# Designing a nanobody against a multiubiquitin domain-containing protein

A glutamate sits in a loop beside strands bearing threonine and isoleucine, placing a negative charge next to a largely nonpolar patch. This site belongs to the target, a multiubiquitin domain-containing protein from Pseudomonadota, and the binder is a nanobody. All structures and binding outcomes here are computed predictions, not experimental measurements.

Target sequence: MQHATNTDRAEPGHEGSGHQPPKSATIIINGRPKEVAAKDLSFVEIVRLAFDDAVFNDVTIYTITFKRGHGDKSEGTLVEGESVKVKEGMIFNVARTDKS

Starting nanobody: QVQLQESGGGLVAAGGSLRLSCAASGNIIKILMMGWYRQAPGKERELVASIDSDGDTDYADSVKGRFTISRDNAKNTVYLAMASLKPEDTAVYYCAALVVLPDPSGGRPYLAQEYWGQGTQVTVSS

This is the structural model for those sequences.
Amino acid sequence: MQHATNTDRAEPGHEGSGHQPPKSATIIINGRPKEVAAKDLSFVEIVRLAFDDAVFNDVTIYTITFKRGHGDKSEGTLVEGESVKVKEGMIFNVARTDKS
Amino acid sequence: QVQLQESGGGLVAAGGSLRLSCAASGNIIKILMMGWYRQAPGKERELVASIDSDGDTDYADSVKGRFTISRDNAKNTVYLAMASLKPEDTAVYYCAALVVLPDPSGGRPYLAQEYWGQGTQVTVSS
């Protein structure tokens, strides 16, 4: 069965897997529920879940904050090069800004 | 459109017990998490206990072993059984829910939003 679906194909299943897939979790990105199969998500993976047309260059800046994370660090900021452990109901806010 | 109705607060002597209830109503597709937060005067709101759609629970260290969260999925209701209450547990207790609901237009994609109750006072007398 599929791992987490992204926004453009969230409904239909599309993942390659054997039939012992990891348990999926529903997280929230920019107010939208997303199904993810991974236990950890990187900064880049979260940005791509937020924006179908994400580009990574010197002009576009992304910021990520989260709530309902694991343990005592339930809130925080995720920076480029970092990853975060996901859980059911974890909330991400992802902003995109161009240098101008 | 989503409402959380709390009940069960009140005044109790130290060492006593209370049971809080919170029912979610509205056009709800799924509840991802329900839980209880509390806020004492002059303090920040803190998580007390939560339970997610998988049944996984999380508790503040200060209440472990004394409080138990449970849910009734048929009623979209969460309960907080509070035992061995201490004066330090005195606070306004707020129900919170993370809810998947239809887009305002009634279509897809769905929305996920956080809702809060109005709060119920728990007072533990010494």

Numbering runs sequentially along each chain, without an antibody scheme. Substitutions are always in the binder, whose binding loops are CDR1, CDR2 and CDR3. Each round modifies the best design so far and is compared with it.

## Round 1

Q: What follows from Pro109 to Glu and Ala112 to Phe, both in CDR3?

A: The modelled interface deteriorates, and both are dropped. Pro109 lay against target Arg32, while Ala112 touched target Ile28 and made a backbone hydrogen bond with target Gly31. The variant has no reliable placement, perhaps because phenylalanine crowds that close backbone pairing.

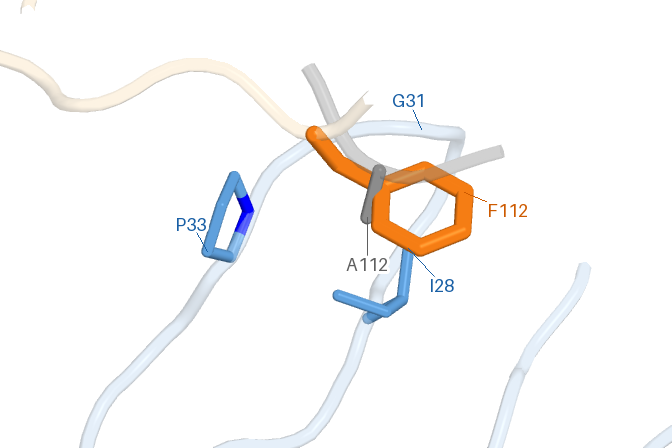
Ala112 to Phe near target Ile28, Gly31 and Pro33, with the old side chain gray, the new orange and target residues blue. Here and below, any dashes link polar atoms that lie close in one sampled model; the discussion ignores those that don't recur across predictions.

## Round 2

Q: What about Pro109 to Glu with Leu111 to Gly?

A: The modelled interface holds steady, and neither is kept. Glu109 forms a salt bridge with target Arg32, while Gly111 loses leucine's packing there, so the effects may cancel. Since glutamate is tolerated here, Phe112 is the likelier problem in round 1.

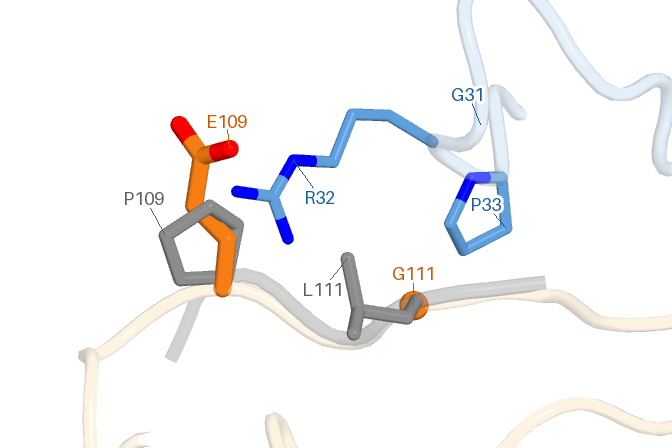
Pro109 to Glu and Leu111 to Gly near target Gly31, Arg32 and Pro33.

## Round 3

Q: How do Lys30 to Arg (CDR1), Asp54 to Tyr (CDR2) and Leu111 to Ile fare?

A: They are predicted to improve binding, and all carry forward. Arg30 retains lysine's salt bridge to target Glu88 and also reaches target Thr26 and Glu35. Asp54 paired with target Lys23 but sat near the like-charged Glu88. Tyr54 instead packs against both and hydrogen-bonds to the backbone of target Ser24. Ile111 still touches target Arg32. Relieving repulsion plausibly helps, though no substitution is isolated.

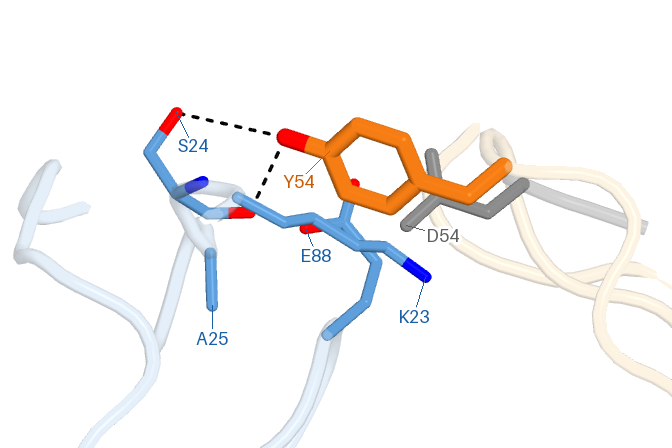
Asp54 to Tyr near target Lys23, Ser24 and Glu88.

## Round 4

Q: What happens with Ser53 to His and Tyr54 to Ser in CDR2?

A: The modelled interface deteriorates sharply, so both are discarded. His53 preserves the hydrogen bond to target Glu88, but Ser54 makes no lasting contact. Binder Tyr110 also leaves target Pro33. New polar contacts with target Arg68 and Lys87 apparently cannot replace the lost packing.

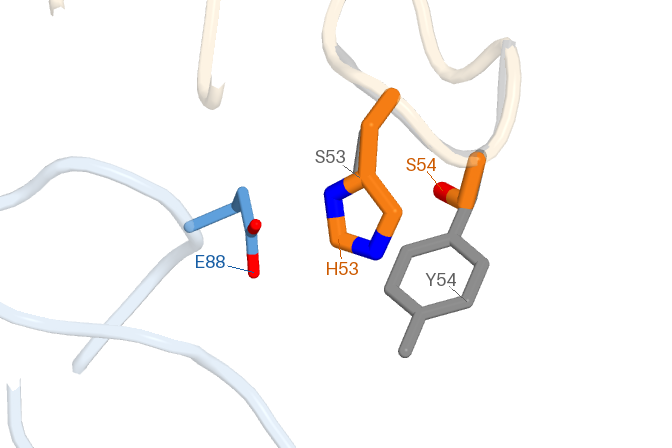
Ser53 to His and Tyr54 to Ser near target Glu88, with the old binder overlaid on the new pose.

## Round 5

Q: How does the design respond to Leu32 to Phe (CDR1) and Asp52 to Ser (CDR2)?

A: The pair is predicted to impair binding severely and is dropped. Leu32 nestled against target Thr26, Ile28 and Gly89, and Asp52 touched target Glu88. No dependable pose remains; a rigid ring may not fit leucine's space.

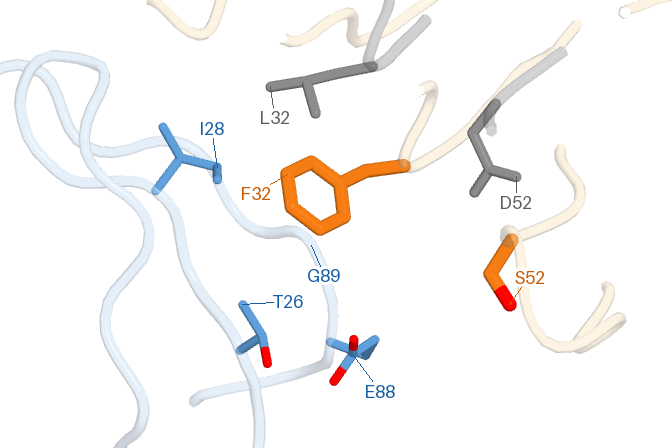
Leu32 to Phe and Asp52 to Ser near target Thr26, Ile28, Glu88 and Gly89.

## Round 6

Q: What results from Leu32 to Arg with Tyr110 to Ile (CDR3)?

A: The modelled interface deteriorates greatly, and neither stays. The pose becomes uncertain, possibly because arginine brings charge into leucine's nonpolar contact. The change to Tyr110, which touched target Pro33 and made a backbone hydrogen bond to target Arg32, could also contribute.

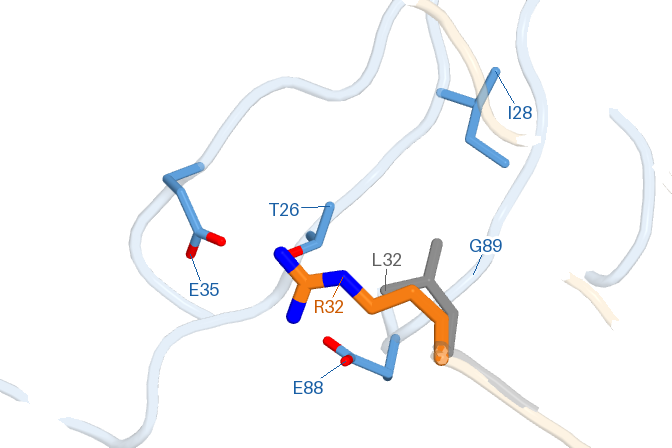
Leu32 to Arg, overlaid on the earlier pose, near target Thr26, Ile28 and Glu88.

## Round 7

Q: What do Val100 to Asp and Ala112 to Trp do in CDR3?

A: They are predicted to impair binding heavily and are set aside. No clear pose emerges. Val100 rested on target Pro33, whose ring offers a carboxylate no partner, and tryptophan may crowd the backbone pairing with target Gly31.

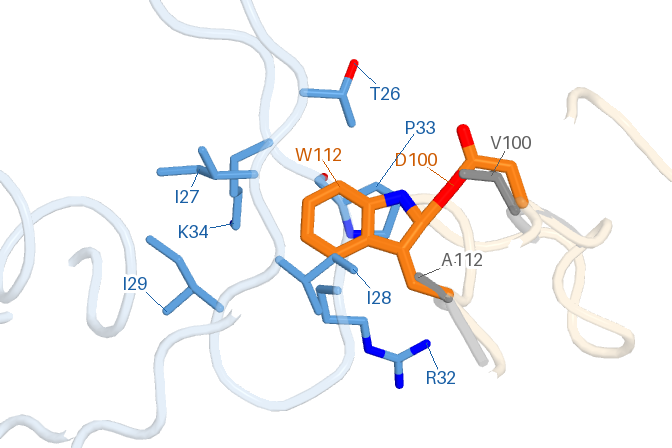
Val100 to Asp and Ala112 to Trp, overlaid on the earlier pose, near target Ile28 and Pro33.

## Round 8

Q: How about Val100 to Arg with Pro109 to Val?

A: The modelled interface deteriorates markedly, and both are dropped. Their contacts with target Pro33 and Arg32 give way to an uncertain placement. Position 109 has already tolerated a change, so charge or bulk at 100 seems the likelier cause.

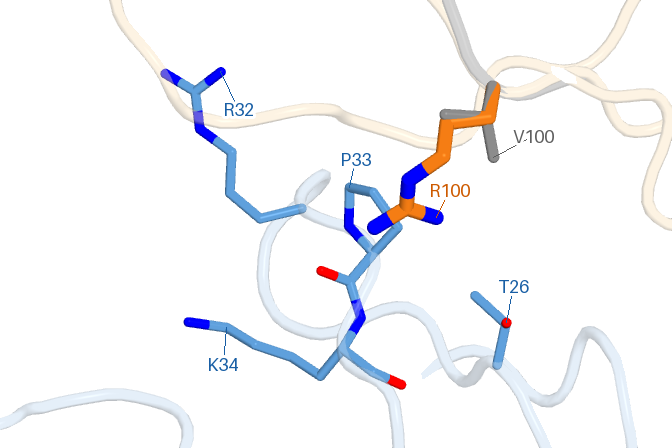
Val100 to Arg, overlaid on the earlier pose, near target Arg32, Pro33 and Lys34.

## Round 9

Q: What comes of Leu32 to Phe, Asp52 to Gly and Tyr54 to Trp?

A: A large deterioration of the modelled interface follows, and none is kept. Contacts around target Ile28 and Glu88 are altered together, leaving no trustworthy pose. Phe32 recurs from round 5, so tryptophan's own effect is unknown.

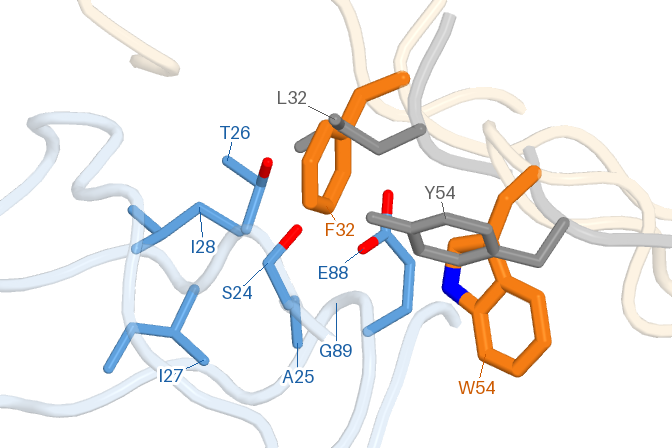
Leu32 to Phe and Tyr54 to Trp near target Ser24, Thr26, Ile28 and Glu88.

## Round 10

Q: What happens with Pro109 to Gln and Tyr110 to Leu?

A: The modelled interface improves, and both join the best design so far. Gln109 hydrogen-bonds to target Arg32, a natural partner for its amide oxygen. Leu110 preserves the backbone bond to that arginine and the packing on target Pro33, suggesting that no aromatic ring is needed. Binder Ser53 also settles against target Glu88.

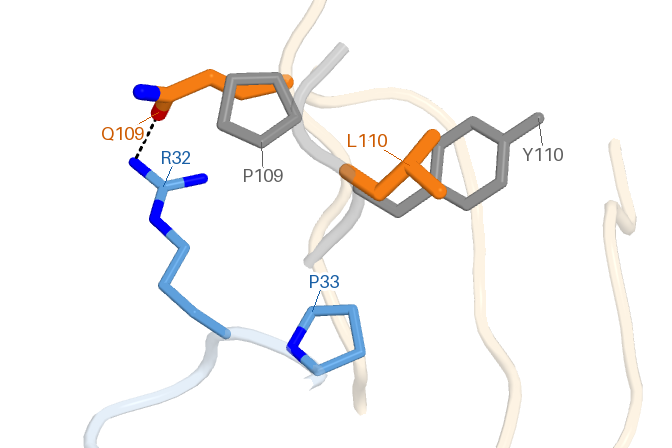
Pro109 to Gln and Tyr110 to Leu near target Arg32 and Pro33.

## Round 11

Q: How do Leu32 to Tyr, Tyr54 to Arg and Leu98 to Ser (CDR3) fare?

A: They are predicted to impair binding drastically, and all are discarded. Leu98 covered target Ile28, Gly89 and Ile91, which a small polar serine would hardly do. With Leu32's packing and Tyr54's bond to target Ser24 also disturbed and no settled pose, the cause cannot be singled out.

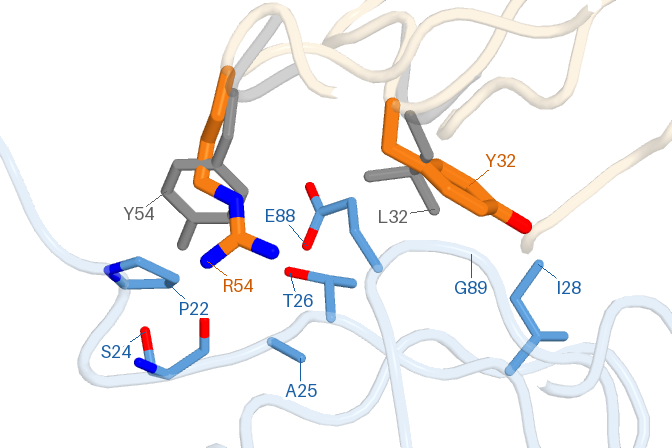
Leu32 to Tyr and Tyr54 to Arg, overlaid on the earlier pose, near target Ser24, Ile28 and Glu88.

## Round 12

Q: What follows from Ser50 to Val and Tyr54 to Phe in CDR2?

A: Predicted binding is essentially unchanged, and neither is adopted. Position 50 makes no lasting contact either way. Phe54 loses the hydrogen bond to target Ser24 but packs on target Pro22 and Glu88, suggesting that the ring matters more than the hydroxyl.

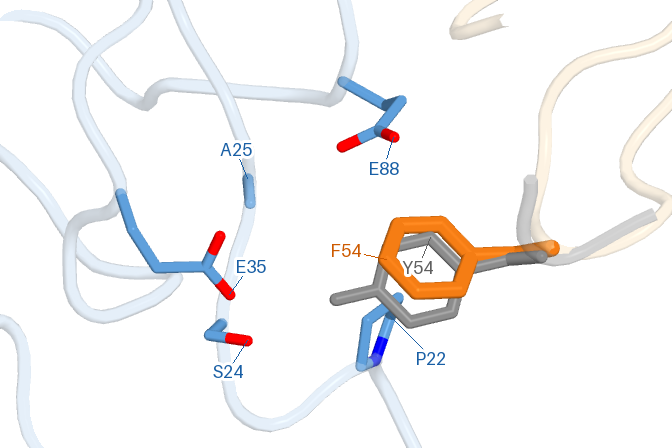
Tyr54 to Phe near target Pro22, Ser24 and Glu88.

## Round 13

Q: What about Leu32 to Tyr with Leu98 to Tyr?

A: The modelled interface deteriorates severely, so both leucines stay. They shared the patch around target Ile28 and Gly89, and the variant finds no convincing pose. Tyrosines may be too bulky there.

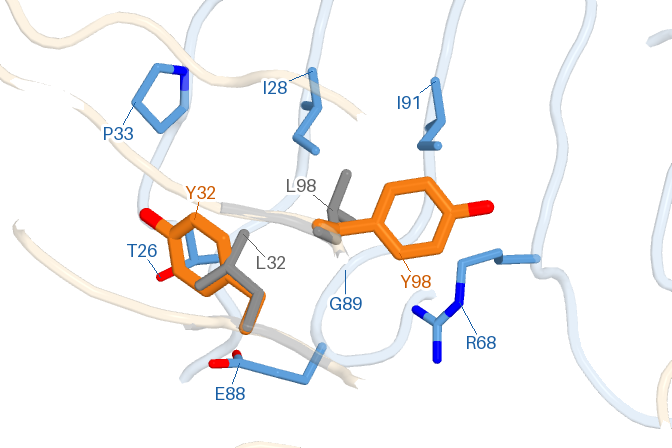
Leu32 to Tyr and Leu98 to Tyr, overlaid on the earlier pose, near target Ile28, Gly89 and Ile91.

## Round 14

Q: What do Arg30 to Lys and Gln109 to Arg do?

A: The modelled interface is about as good as before, and neither carries forward. The pose shifts, but Lys30 keeps the bonds to target Thr26 and Glu88. Arg109 exchanges a hydrogen bond for like-charge proximity to target Arg32. The contacts do not explain why this costs so little.

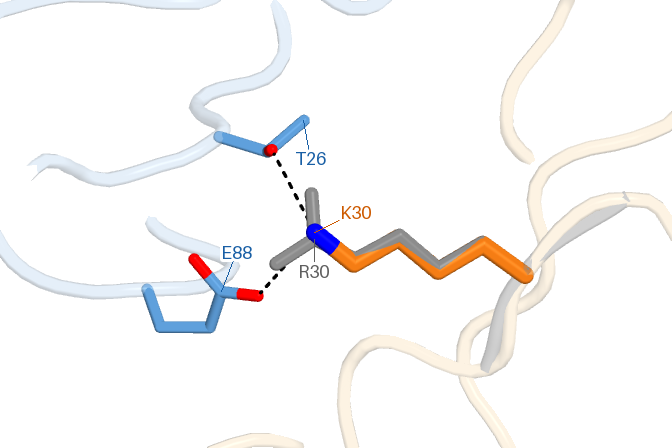
Arg30 to Lys near target Thr26 and Glu88, with the old binder overlaid on the new pose.

## Round 15

Q: What results from Leu32 to Val and Val100 to Gly?

A: The pair is predicted to impair binding greatly and is dropped. No reliable pose survives. Both side chains shrink, probably leaving gaps against target Ile28 and Pro33.

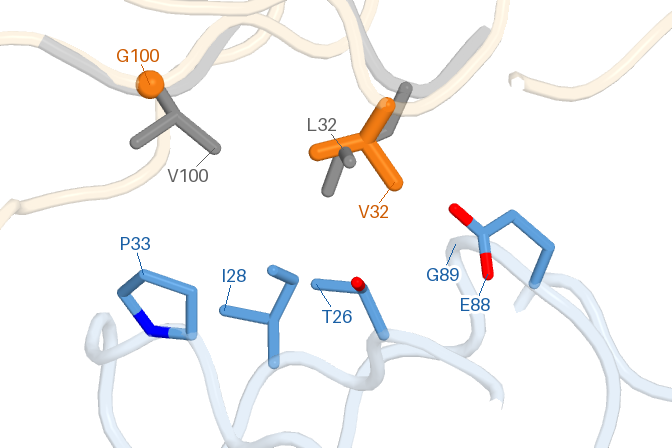
Leu32 to Val and Val100 to Gly near target Thr26, Ile28 and Pro33.

## Round 16

Q: How do Asp52 to Lys and Tyr54 to His fare?

A: The modelled interface deteriorates, and neither is kept. Both old residues touched target Glu88, but the binder now sits differently and neither replacement holds a contact. Placing a lysine near a glutamate does not guarantee a salt bridge.

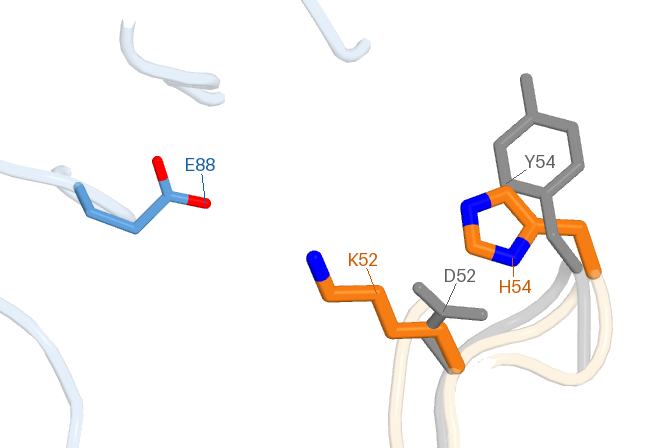
Asp52 to Lys and Tyr54 to His near target Glu88, with the old binder overlaid on the new pose.

## Round 17

Q: What happens with Met33 to Val (CDR1) and Asp56 to Glu (CDR2)?

A: They are predicted to improve binding, and both carry forward. Met33 packed on target Arg68, whereas Val33 only grazes it, and position 56 has no lasting contact before or after. Binder Leu98 also loses touch with target Ile28. These contacts leave the gain unexplained.

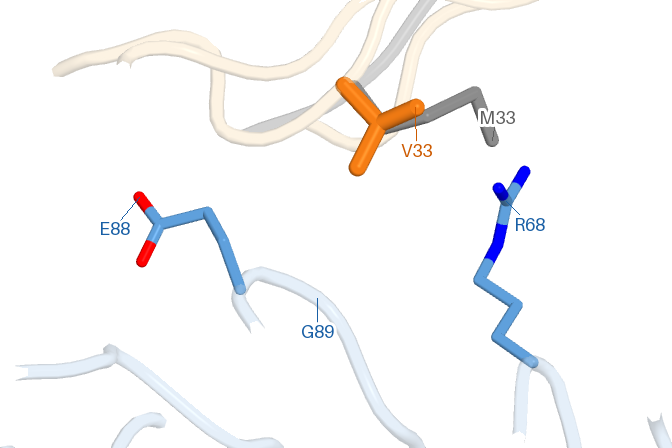
Met33 to Val near target Arg68, Glu88 and Gly89.

## Round 18

Q: What comes of Ser53 to Gly and Tyr54 to Asp?

A: The modelled interface deteriorates, and both are discarded. Gly53 loses the hydrogen bond to target Glu88, and Asp54 gives up tyrosine's contacts with target Ser24 and Glu88. Repulsion from the glutamate may also contribute.

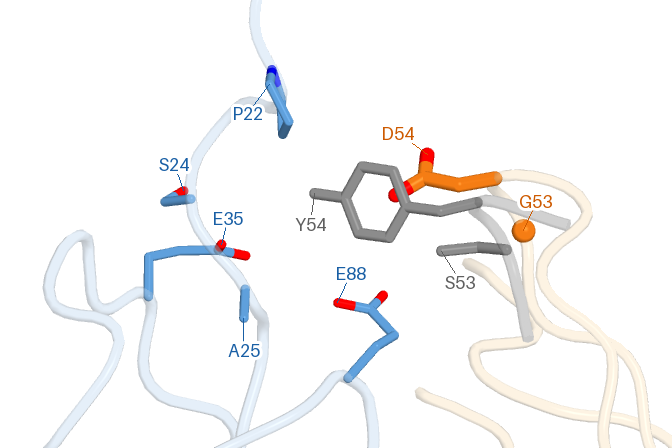
Ser53 to Gly and Tyr54 to Asp near target Ser24 and Glu88.

## Round 19

Q: What about Glu56 to Asp with Ile111 to Met?

A: Predicted binding stays level, and neither is adopted. Asp56 gains a salt bridge with target Lys23 without evident benefit. Met111, like the isoleucine by this stage, only brushes target Gly31, Arg32 and Pro33.

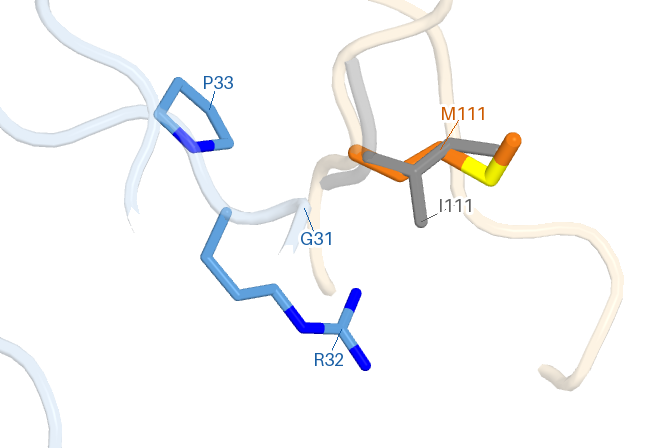
Ile111 to Met near target Gly31, Arg32 and Pro33.

## What the predictions favor

The best design overall comes from round 17 and combines Arg30, Val33, Tyr54, Glu56, Gln109, Leu110 and Ile111. Its modelled interface improves greatly on the start, though confidence in it is moderate.

Final nanobody: QVQLQESGGGLVAAGGSLRLSCAASGNIIRILVMGWYRQAPGKERELVASIDSYGETDYADSVKGRFTISRDNAKNTVYLAMASLKPEDTAVYYCAALVVLPDPSGGRQLIAQEYWGQGTQVTVSS

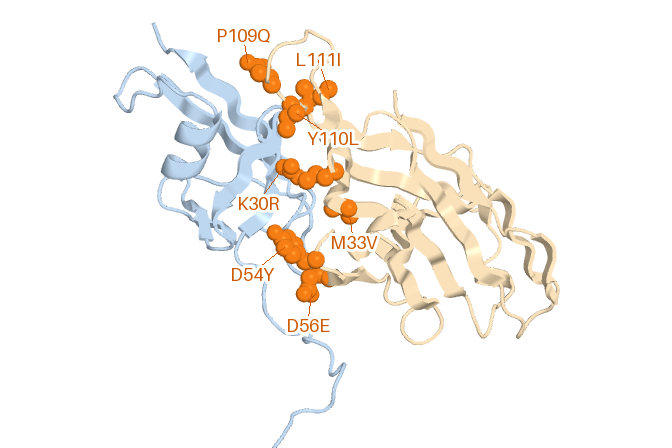
The final complex, with the target pale blue, the binder pale orange and side chains that differ from the start as orange spheres.

The predictions favor a closely fitted aliphatic core: binder Leu32 and Leu98 over target Thr26, Ile28, Gly89 and Ile91, binder Val100 and Leu110 on target Pro33, and a small Ala112 pairing its backbone with target Gly31.

Around that core, they favor a positive side chain at binder position 30 near target Glu35 and Glu88, Asp52 and Ser53 against target Glu88, and tyrosine or phenylalanine at 54. Target Arg32 pairs with binder Asp103 and Gln109, and target Arg68 with binder Glu114. Binder positions 109 and 111 appear tolerant.

Although substitutions were only tried in combination, the predictions advise against resizing or charging binder positions 32 and 100, replacing Leu98, putting large rings at 112, or trading the ring at 54 for a small polar or acidic side chain.